# Substitutions in a minibinder against 2-C-methyl-D-erythritol 4-phosphate cytidylyltransferase

The target is 2-C-methyl-D-erythritol 4-phosphate cytidylyltransferase from Gammaproteobacteria.

Target sequence: MINGRQGGILAMPVKDTMKRAVSGEQSIAHTVERNELWHALTPQMFPLELLNDCMTRAIDEGVALTDEASALEHCGFHPLLVAGRSDNIKVTRPEDLALATFYLTQPFLPTNK

Starting binder sequence: MPDRFLLTFRGYNLLLEREDDDTFKLVEDSDSRFTFNPDGTLTFTRDDDYAVTFDMDKDAFRELMREVLS

Structure prediction before any mutation:
Amino acid sequence: MINGRQGGILAMPVKDTMKRAVSGEQSIAHTVERNELWHALTPQMFPLELLNDCMTRAIDEGVALTDEASALEHCGFHPLLVAGRSDNIKVTRPEDLALATFYLTQPFLPTNK
Amino acid sequence: MPDRFLLTFRGYNLLLEREDDDTFKLVEDSDSRFTFNPDGTLTFTRDDDYAVTFDMDKDAFRELMREVLS
């Protein structure tokens, strides 16, 4: 069932001990098993039509979405985890930094709002 | 085979459409493209006016692209 058509994210295995807090408190409820836990990193990439279908279905079913991957998860898909590092993208020419930042940080549609 | 992708990076979203194996056009700005180079770098171009090349961890990013686009 699983193939590259379900999207993917850069990710890194959790190495730290993870604790779950008592709800509403800053006290330990229990230690969370870190086997199979990953930090979600960027970049992430998803086939557009699949993502749109899953987001539409989740919205129609009244599910609050926290990110794009969660929409696919809600619909039974399993985007890939690709091992990487959080510092994967660098600009090589400093004088172009402002322009690169402008184009990379604009909303999906260029807007003045 | 999907031809359009949402690429997220640092909270920003870019809608891409594949033009060939290594070149992706921004759907909302048809003058802009990403090209994934053989050396693992990523080049952003806009028209003929300028290009910016990003030095990325090519193994991780290439692996992500390979898994997602296959």
């Amino acid at each position: 069932m699983i193939n590259g058509r379900q999207g993917g994210i850069l990710a890194m295995p959790v190495k730290d001990t993870m604790k779950r807090a008592v709800s509403g408190e800053q006290s330990i409820a229990h230690t969370v098993e870190r086997n199979e836990l990953w930090h979600a990193l960027t970049p992430q990439m998803f086939p557009l039509e699949l993502l749109n279908d899953c987001m539409t279905r989740a919205i129609d079913e009244g599910v609050a979405l926290t990110d794009e991957a969660s929409a696919l998860e809600h619909c039974g898909f399993h985007p890939l985890l690709v091992a990487g590092r959080s510092d994967n993208i660098k600009v090589t020419r400093p004088e172009d930094l402002a322009l690169a930042t402008f184009y990379l940080t604009q909303p999906f549609l260029p807007t003045n709002k | 085979m999907p031809d359009r992708f949402l690429l997220t990076f640092r909270g920003y979203n870019l809608l891409l459409e594949r033009e060939d194996d290594d070149t992706f056009k921004l759907v909302e700005d048809s003058d802009s493209r990403f090209t994934f180079n053989p050396d693992g770098t990523l080049t952003f171009t806009r028209d003929d006016d300028y290009a910016v090349t990003f030095d990325m961890d090519k193994d991780a990013f290439r692996e992500l692209m390979r898994e997602v686009l296959s």

All structures and binding outcomes described here are computational predictions, not measurements.

## The binder's sheet and helix

Trial 1 introduces A51E/V68D into the sixth strand and the helix of the starting design, which serves as the first reference. This design has no reliable placement on the target, so neither original residue has an assignable partner. The pair is predicted to be neutral. The binding mode remains undefined with the added carboxylates, and the reference is unchanged.

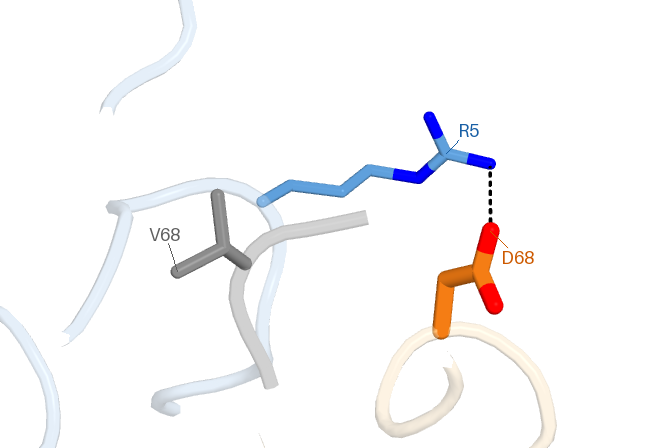
Binder V68D near target R5, with the old binder laid onto the new pose, the old side chain in gray, the new one in orange and target residues in blue. Each close-up shows one of several predicted models, with close polar atoms joined by dashes; only those that persist from model to model count as bonds in the text.

Trial 2 makes T8I/N13R in the first and second strands, again at positions without known partners. The change is predicted to be beneficial and becomes the reference. A defined complex emerges, in which I8 forms a backbone hydrogen bond with target Q44 and rests against target Q44, F46 and E68, while R13 forms a salt bridge with E68. Added nonpolar surface and a complementary charge may together fix the strand in register, although their contributions cannot be separated.

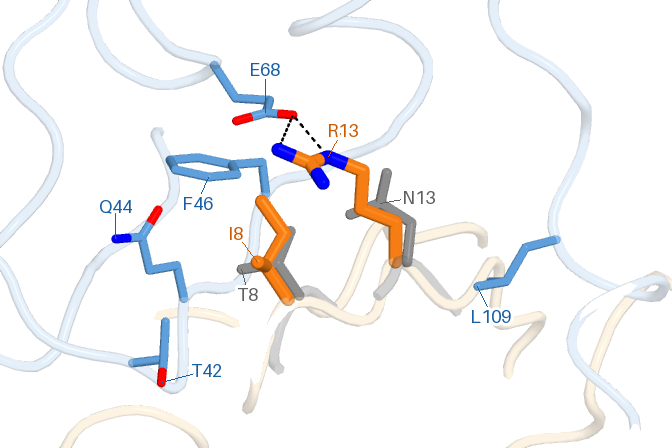
Binder T8I/N13R with target T42, Q44, F46, E68 and L109.

## The first strand and its surroundings

In trial 3, L7E/D57N replaces a leucine lying against target M45 and a loop aspartate that grazes target G84, R85 and N88. The variant is predicted to bind more weakly and is discarded. It has no dependable placement, plausibly because a carboxylate is costly to bury against methionine, though the loop substitution may contribute.

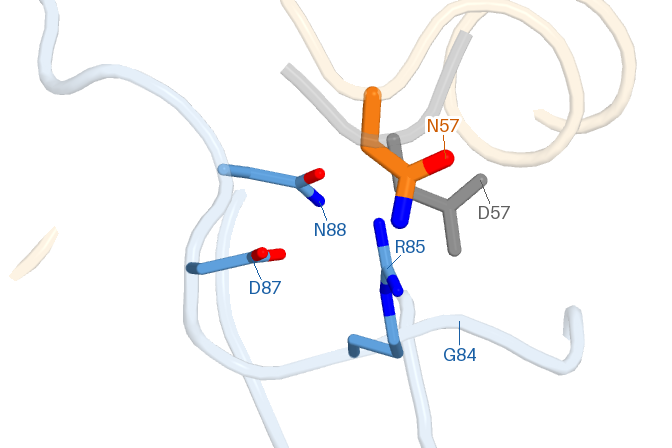
Binder D57N with target G84, R85, D87 and N88.

Trial 4 tests L6M/I8Y. Binder L6 pairs through its backbone with target F46 and contacts target L51 and E68, while I8 pairs with target Q44. The substitutions are predicted to destabilize the complex severely, and the reference stands. The binding mode is again undefined. A tyrosine ring may be too bulky for the space beside the paired strands, but the effect of methionine is not isolated.

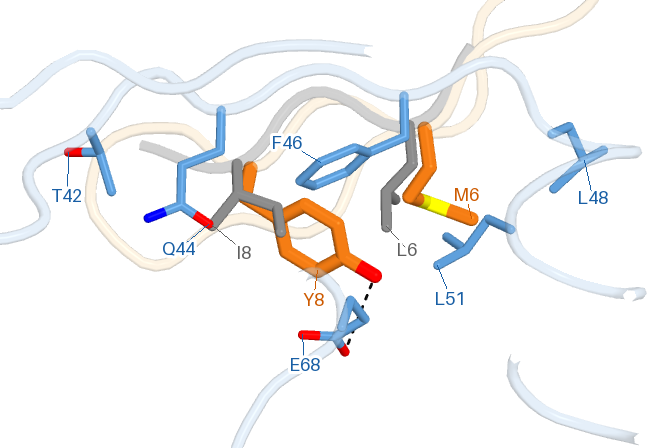
Binder L6M/I8Y with target T42, Q44, F46, L48, L51 and E68.

Trial 5, R13K/L14I, alters the arginine bridging to target E68 and a neighboring leucine with no persistent target contact. These substitutions are predicted to be tolerated but offer no gain and are not kept. K13 preserves the salt bridge, suggesting that either cation can serve, and I14 stays out of the interface. Binder R10 gains a backbone hydrogen bond to target T42, while binder L64 leaves target L10.

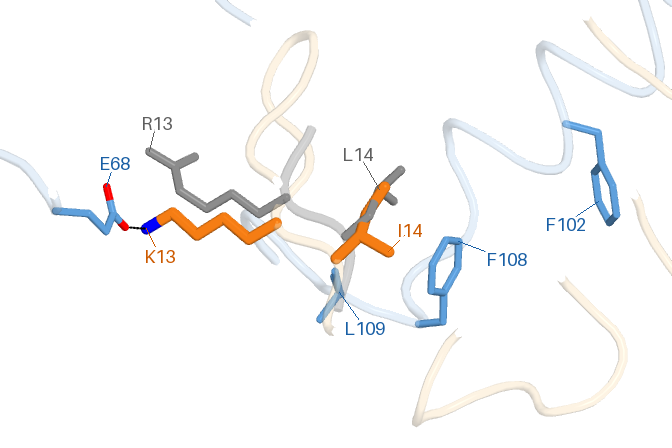
Binder R13K/L14I with target E68, F102, F108 and L109.

Trial 6 combines F44I/V68L. Binder F44 has no steady partner, whereas V68 in the helix lies against target G7 and M45. The combination is predicted to be deleterious and is set aside. The binder shifts, neither new residue holds a target contact, and binder L64 separates from target P43. Leucine may fit poorly where valine sat, or the smaller residue at 44 may disturb the binder's own packing.

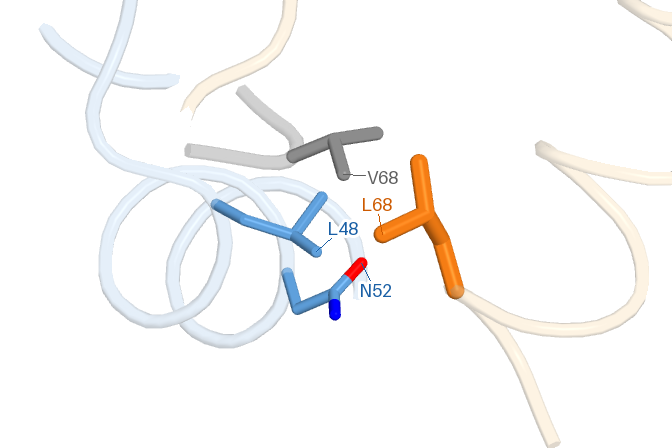
Binder V68L with target L48 and N52, the old binder laid onto the new pose.

In trial 7, F9T/R13Y replaces a ring touching target I89 and the cation paired with target E68. Binding is predicted to be weaker, so the reference is retained. T9 only skims target T42, P43, I89 and L104. Y13 hydrogen-bonds to target E68 and engages target F108, and binder L15, L26 and F44 also gain contacts. These additions apparently fail to offset the loss of nonpolar bulk at 9, charge at 13, or both.

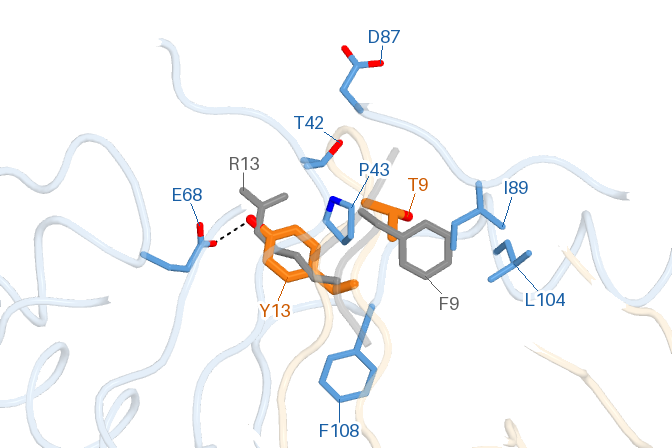
Binder F9T/R13Y with target T42, P43, E68, D87, I89, L104 and F108.

Trial 8 examines F5Q/F61K. Binder F5 covers target M45, F46 and P47, and F61 in the helix just reaches target P43. The pair is predicted to be highly damaging and is rejected. No reliable complex remains. Glutamine probably cannot replace the ring on this hydrophobic patch, and a lysine at 61 may also unsettle the packing of helix against sheet.

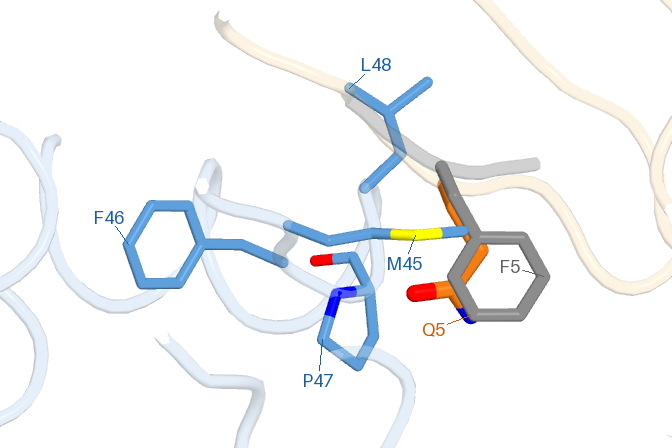
Binder F5Q with target M45, F46, P47 and L48.

## The helix and the contacts around target E68

Trial 9, E28D/E67A, shortens a loop glutamate that brushes target F108 and L109 and a helix glutamate resting on target L80. It is predicted to stabilize the complex, and both substitutions enter the reference. D28 settles against target F108, while A67 keeps the L80 contact and adds a backbone hydrogen bond with target R5. Alanine may let the helix approach more closely, although the rearrangement is wider: binder R10 bonds to target T42, binder Y50 meets target D96, and binder F9 leaves target I89.

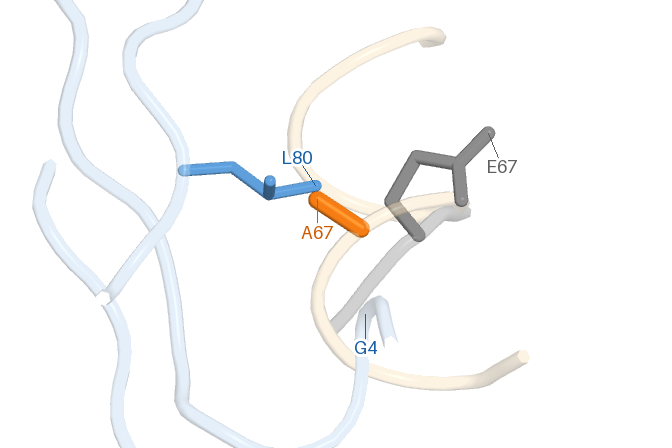
Binder E67A with target G4 and L80.

Trial 10 applies I8T/R13I to two residues that both contact target E68, the arginine through its salt bridge. The result is predicted to be deleterious and is not carried forward. T8 retains the backbone bond to target Q44 but loses E68, I13 contacts target F108 instead, and binder A67 loses its bond to target R5. Strand pairing thus survives, and the loss of side-chain support around E68 is a likely cause of the decline.

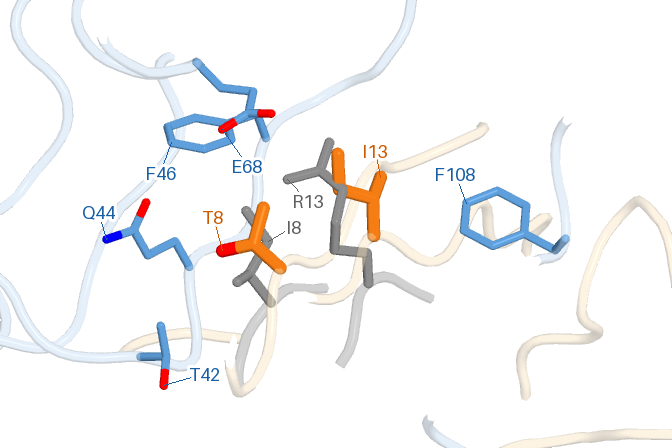
Binder I8T/R13I with target T42, Q44, F46, E68 and F108.

Trial 11, R13H/D28E, revisits the arginine at target E68 and the aspartate against target F108. Its effect is predicted to be neutral, leaving the reference as it is. H13 hydrogen-bonds to E68, and E28 only grazes F108. A salt bridge therefore seems dispensable here, perhaps because new contacts compensate, including a backbone bond between binder D55 and target K90.

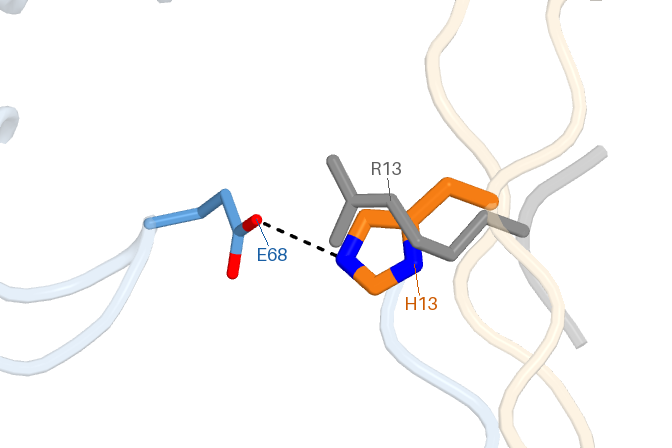
Binder R13H with target E68.

In trial 12, F9L/E63A changes residues that touch target P43 and V82, respectively. Both substitutions are predicted to be tolerated together, without an advantage that would displace the reference. L9 contacts target P43 and I89, and A63 still meets V82. Position 9 appears to need hydrophobic bulk more than aromaticity, and the charge at 63 seems to matter little.

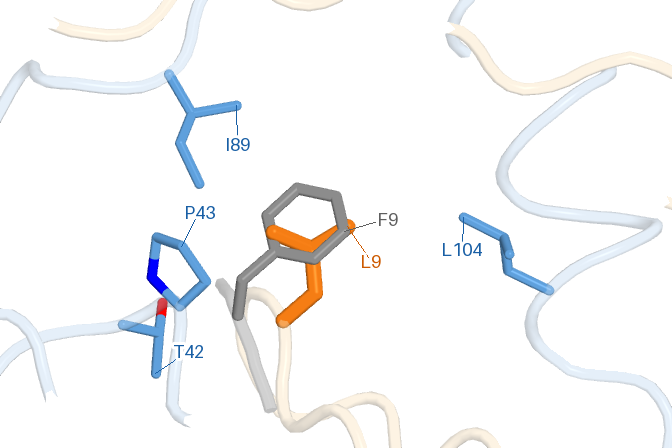
Binder F9L with target T42, P43, I89 and L104.

Trial 13 trims two leucines through L7G/L64V. Binder L7 lies on target M45, and L64 spans target G8, L10, P43 and V82. The variant is predicted to bind more weakly and is dropped. G7 makes only marginal contact, V64 retains just L10 and V82, and the binder shifts, losing contacts with target Y103 and L104. The smaller residues probably underfill the interface, and glycine may also loosen the strand.

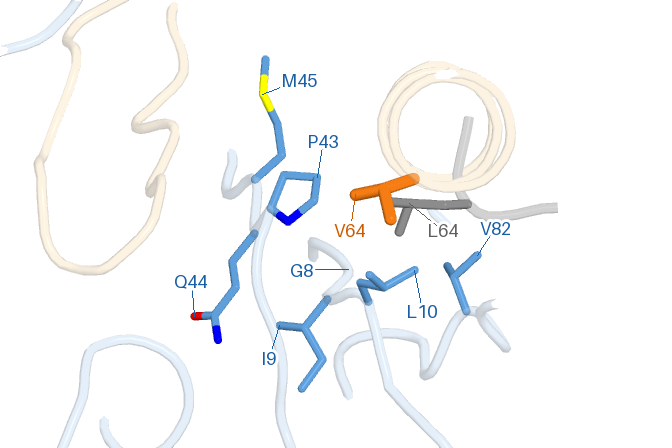
Binder L64V with target G8, I9, L10, P43, Q44, M45 and V82.

## The margins of the strand pairing and the loops

Trial 14 makes L6A/F61V. Binder L6 pairs with target F46 and touches target L51 and E68, while F61 now lacks a steady partner. The change is predicted to be advantageous and is adopted as the reference. A6 keeps only the backbone bond, V61 lightly touches target M45, and binder R4 gains a salt bridge with target E49, although binder F5 loses target F46 and P47. The contacts do not clearly explain the gain, but they suggest that position 6 serves mainly through its backbone.

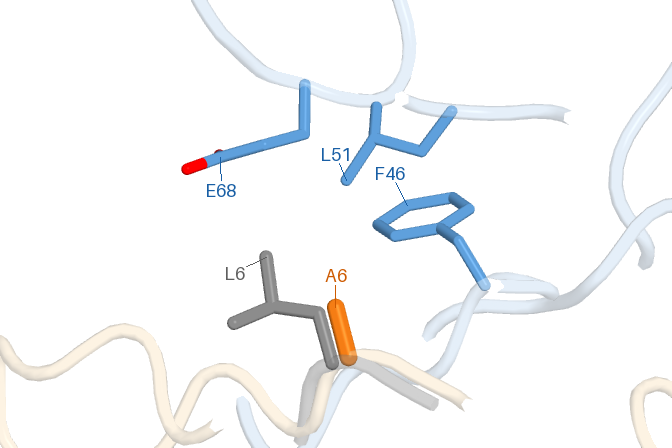
Binder L6A with target F46, L51 and E68.

Trial 15, Y12V/D57S, replaces a tyrosine against target L104 and T105 and an aspartate at the fringe of target G84 and R85. The resulting design is predicted to bind more tightly and becomes the reference. V12 merely brushes T105, and S57 has no lasting contact. The binder shifts, giving up the R4 salt bridge while its F5 regains target F46 and its F9 and R10 engage target T42. The benefit may come from this reseating of the first strand.

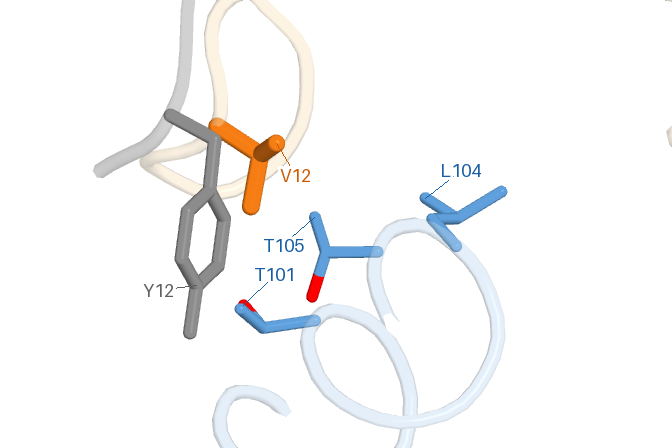
Binder Y12V with target T101, L104 and T105.

Trial 16 introduces L42S/D49S in the fifth and sixth strands, where L42 grazes target P43 and D49 has no steady partner. The pair is predicted to destabilize the complex and is not retained. Neither serine holds a target contact. The binder moves, recovering the salt bridge from its R4 to target E49 but losing contacts with target T42 and between its F24 and target M45. Removing leucine may weaken the core that positions these residues.

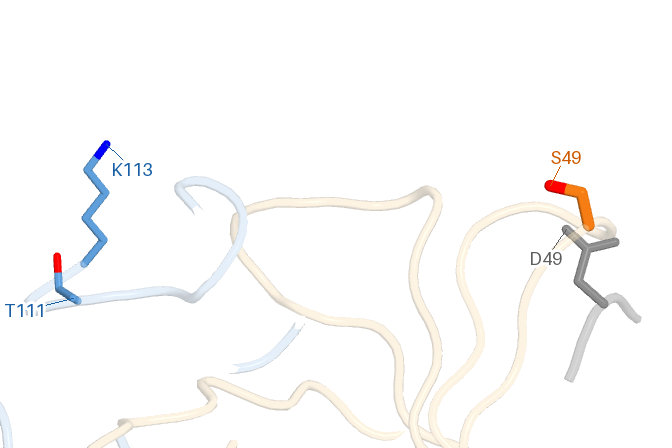
Binder D49S with target T111 and K113.

Trial 17 tests M56I/D59R, at a loop methionine touching target L10 and P43 and a helix aspartate clear of the target. The outcome is predicted to be neutral, and the reference is kept. I56 retains P43, binder A60 and L64 take over contact with target L10, and R59 remains unengaged. Neighboring residues appear to compensate for the shorter side chain.

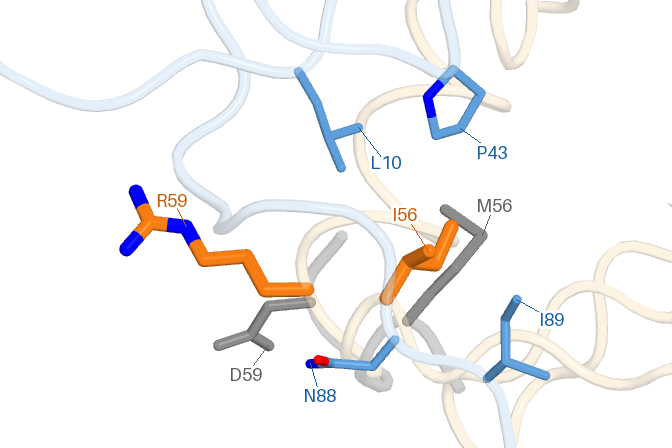
Binder M56I/D59R with target L10, P43, N88 and I89.

## What the target wants from a binder

The best design is that of trial 15, carrying L6A/T8I/Y12V/N13R/E28D/D57S/F61V/E67A. It is predicted to bind far more tightly than the starting design, through a confidently modelled interface.

Final binder sequence: MPDRFALIFRGVRLLLEREDDDTFKLVDDSDSRFTFNPDGTLTFTRDDDYAVTFDMSKDAVRELMRAVLS

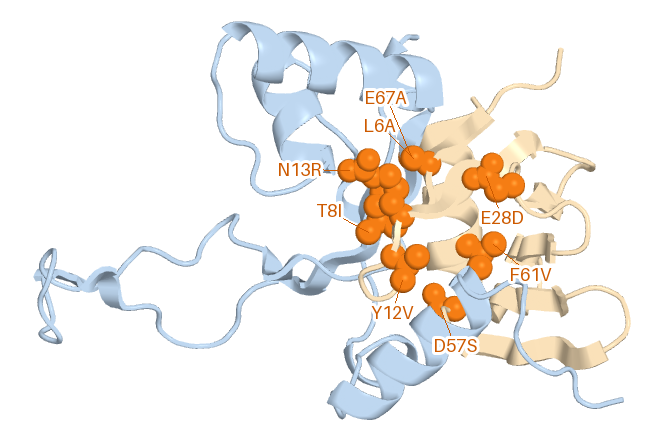
The final complex, with the target in pale blue, the binder in pale orange and side chains that differ from the start as orange spheres.

The predictions favor a binder that pairs a strand with the target, with backbone bonds from binder R4, A6, I8 and R10 to target L48, F46, Q44 and T42, respectively. Hydrophobic side chains support this pairing. Binder F5, L7, F24, F36, L64, M65 and V68 surround target M45, isoleucine suits position 8, and phenylalanine or leucine suits position 9 beside target P43. Binder F9, F34 and F44 also cover target L104.

Target E68 is best met by arginine or lysine at position 13, with histidine also tolerated. In the helix, the favored residues are leucine at 64, valine at 68 and alanine at 67, whose backbone bonds to target Q6 and G7. Positions 6, 12, 57 and 61 can be small.

Since every substitution was tested with a partner, the cautions are inferences. The predictions disfavor polar replacements at binder positions 5, 7, 9 and 42, tyrosine or threonine at 8, tyrosine or isoleucine at 13, lysine at 61, leucine at 68, and trimming the leucines at 7 and 64.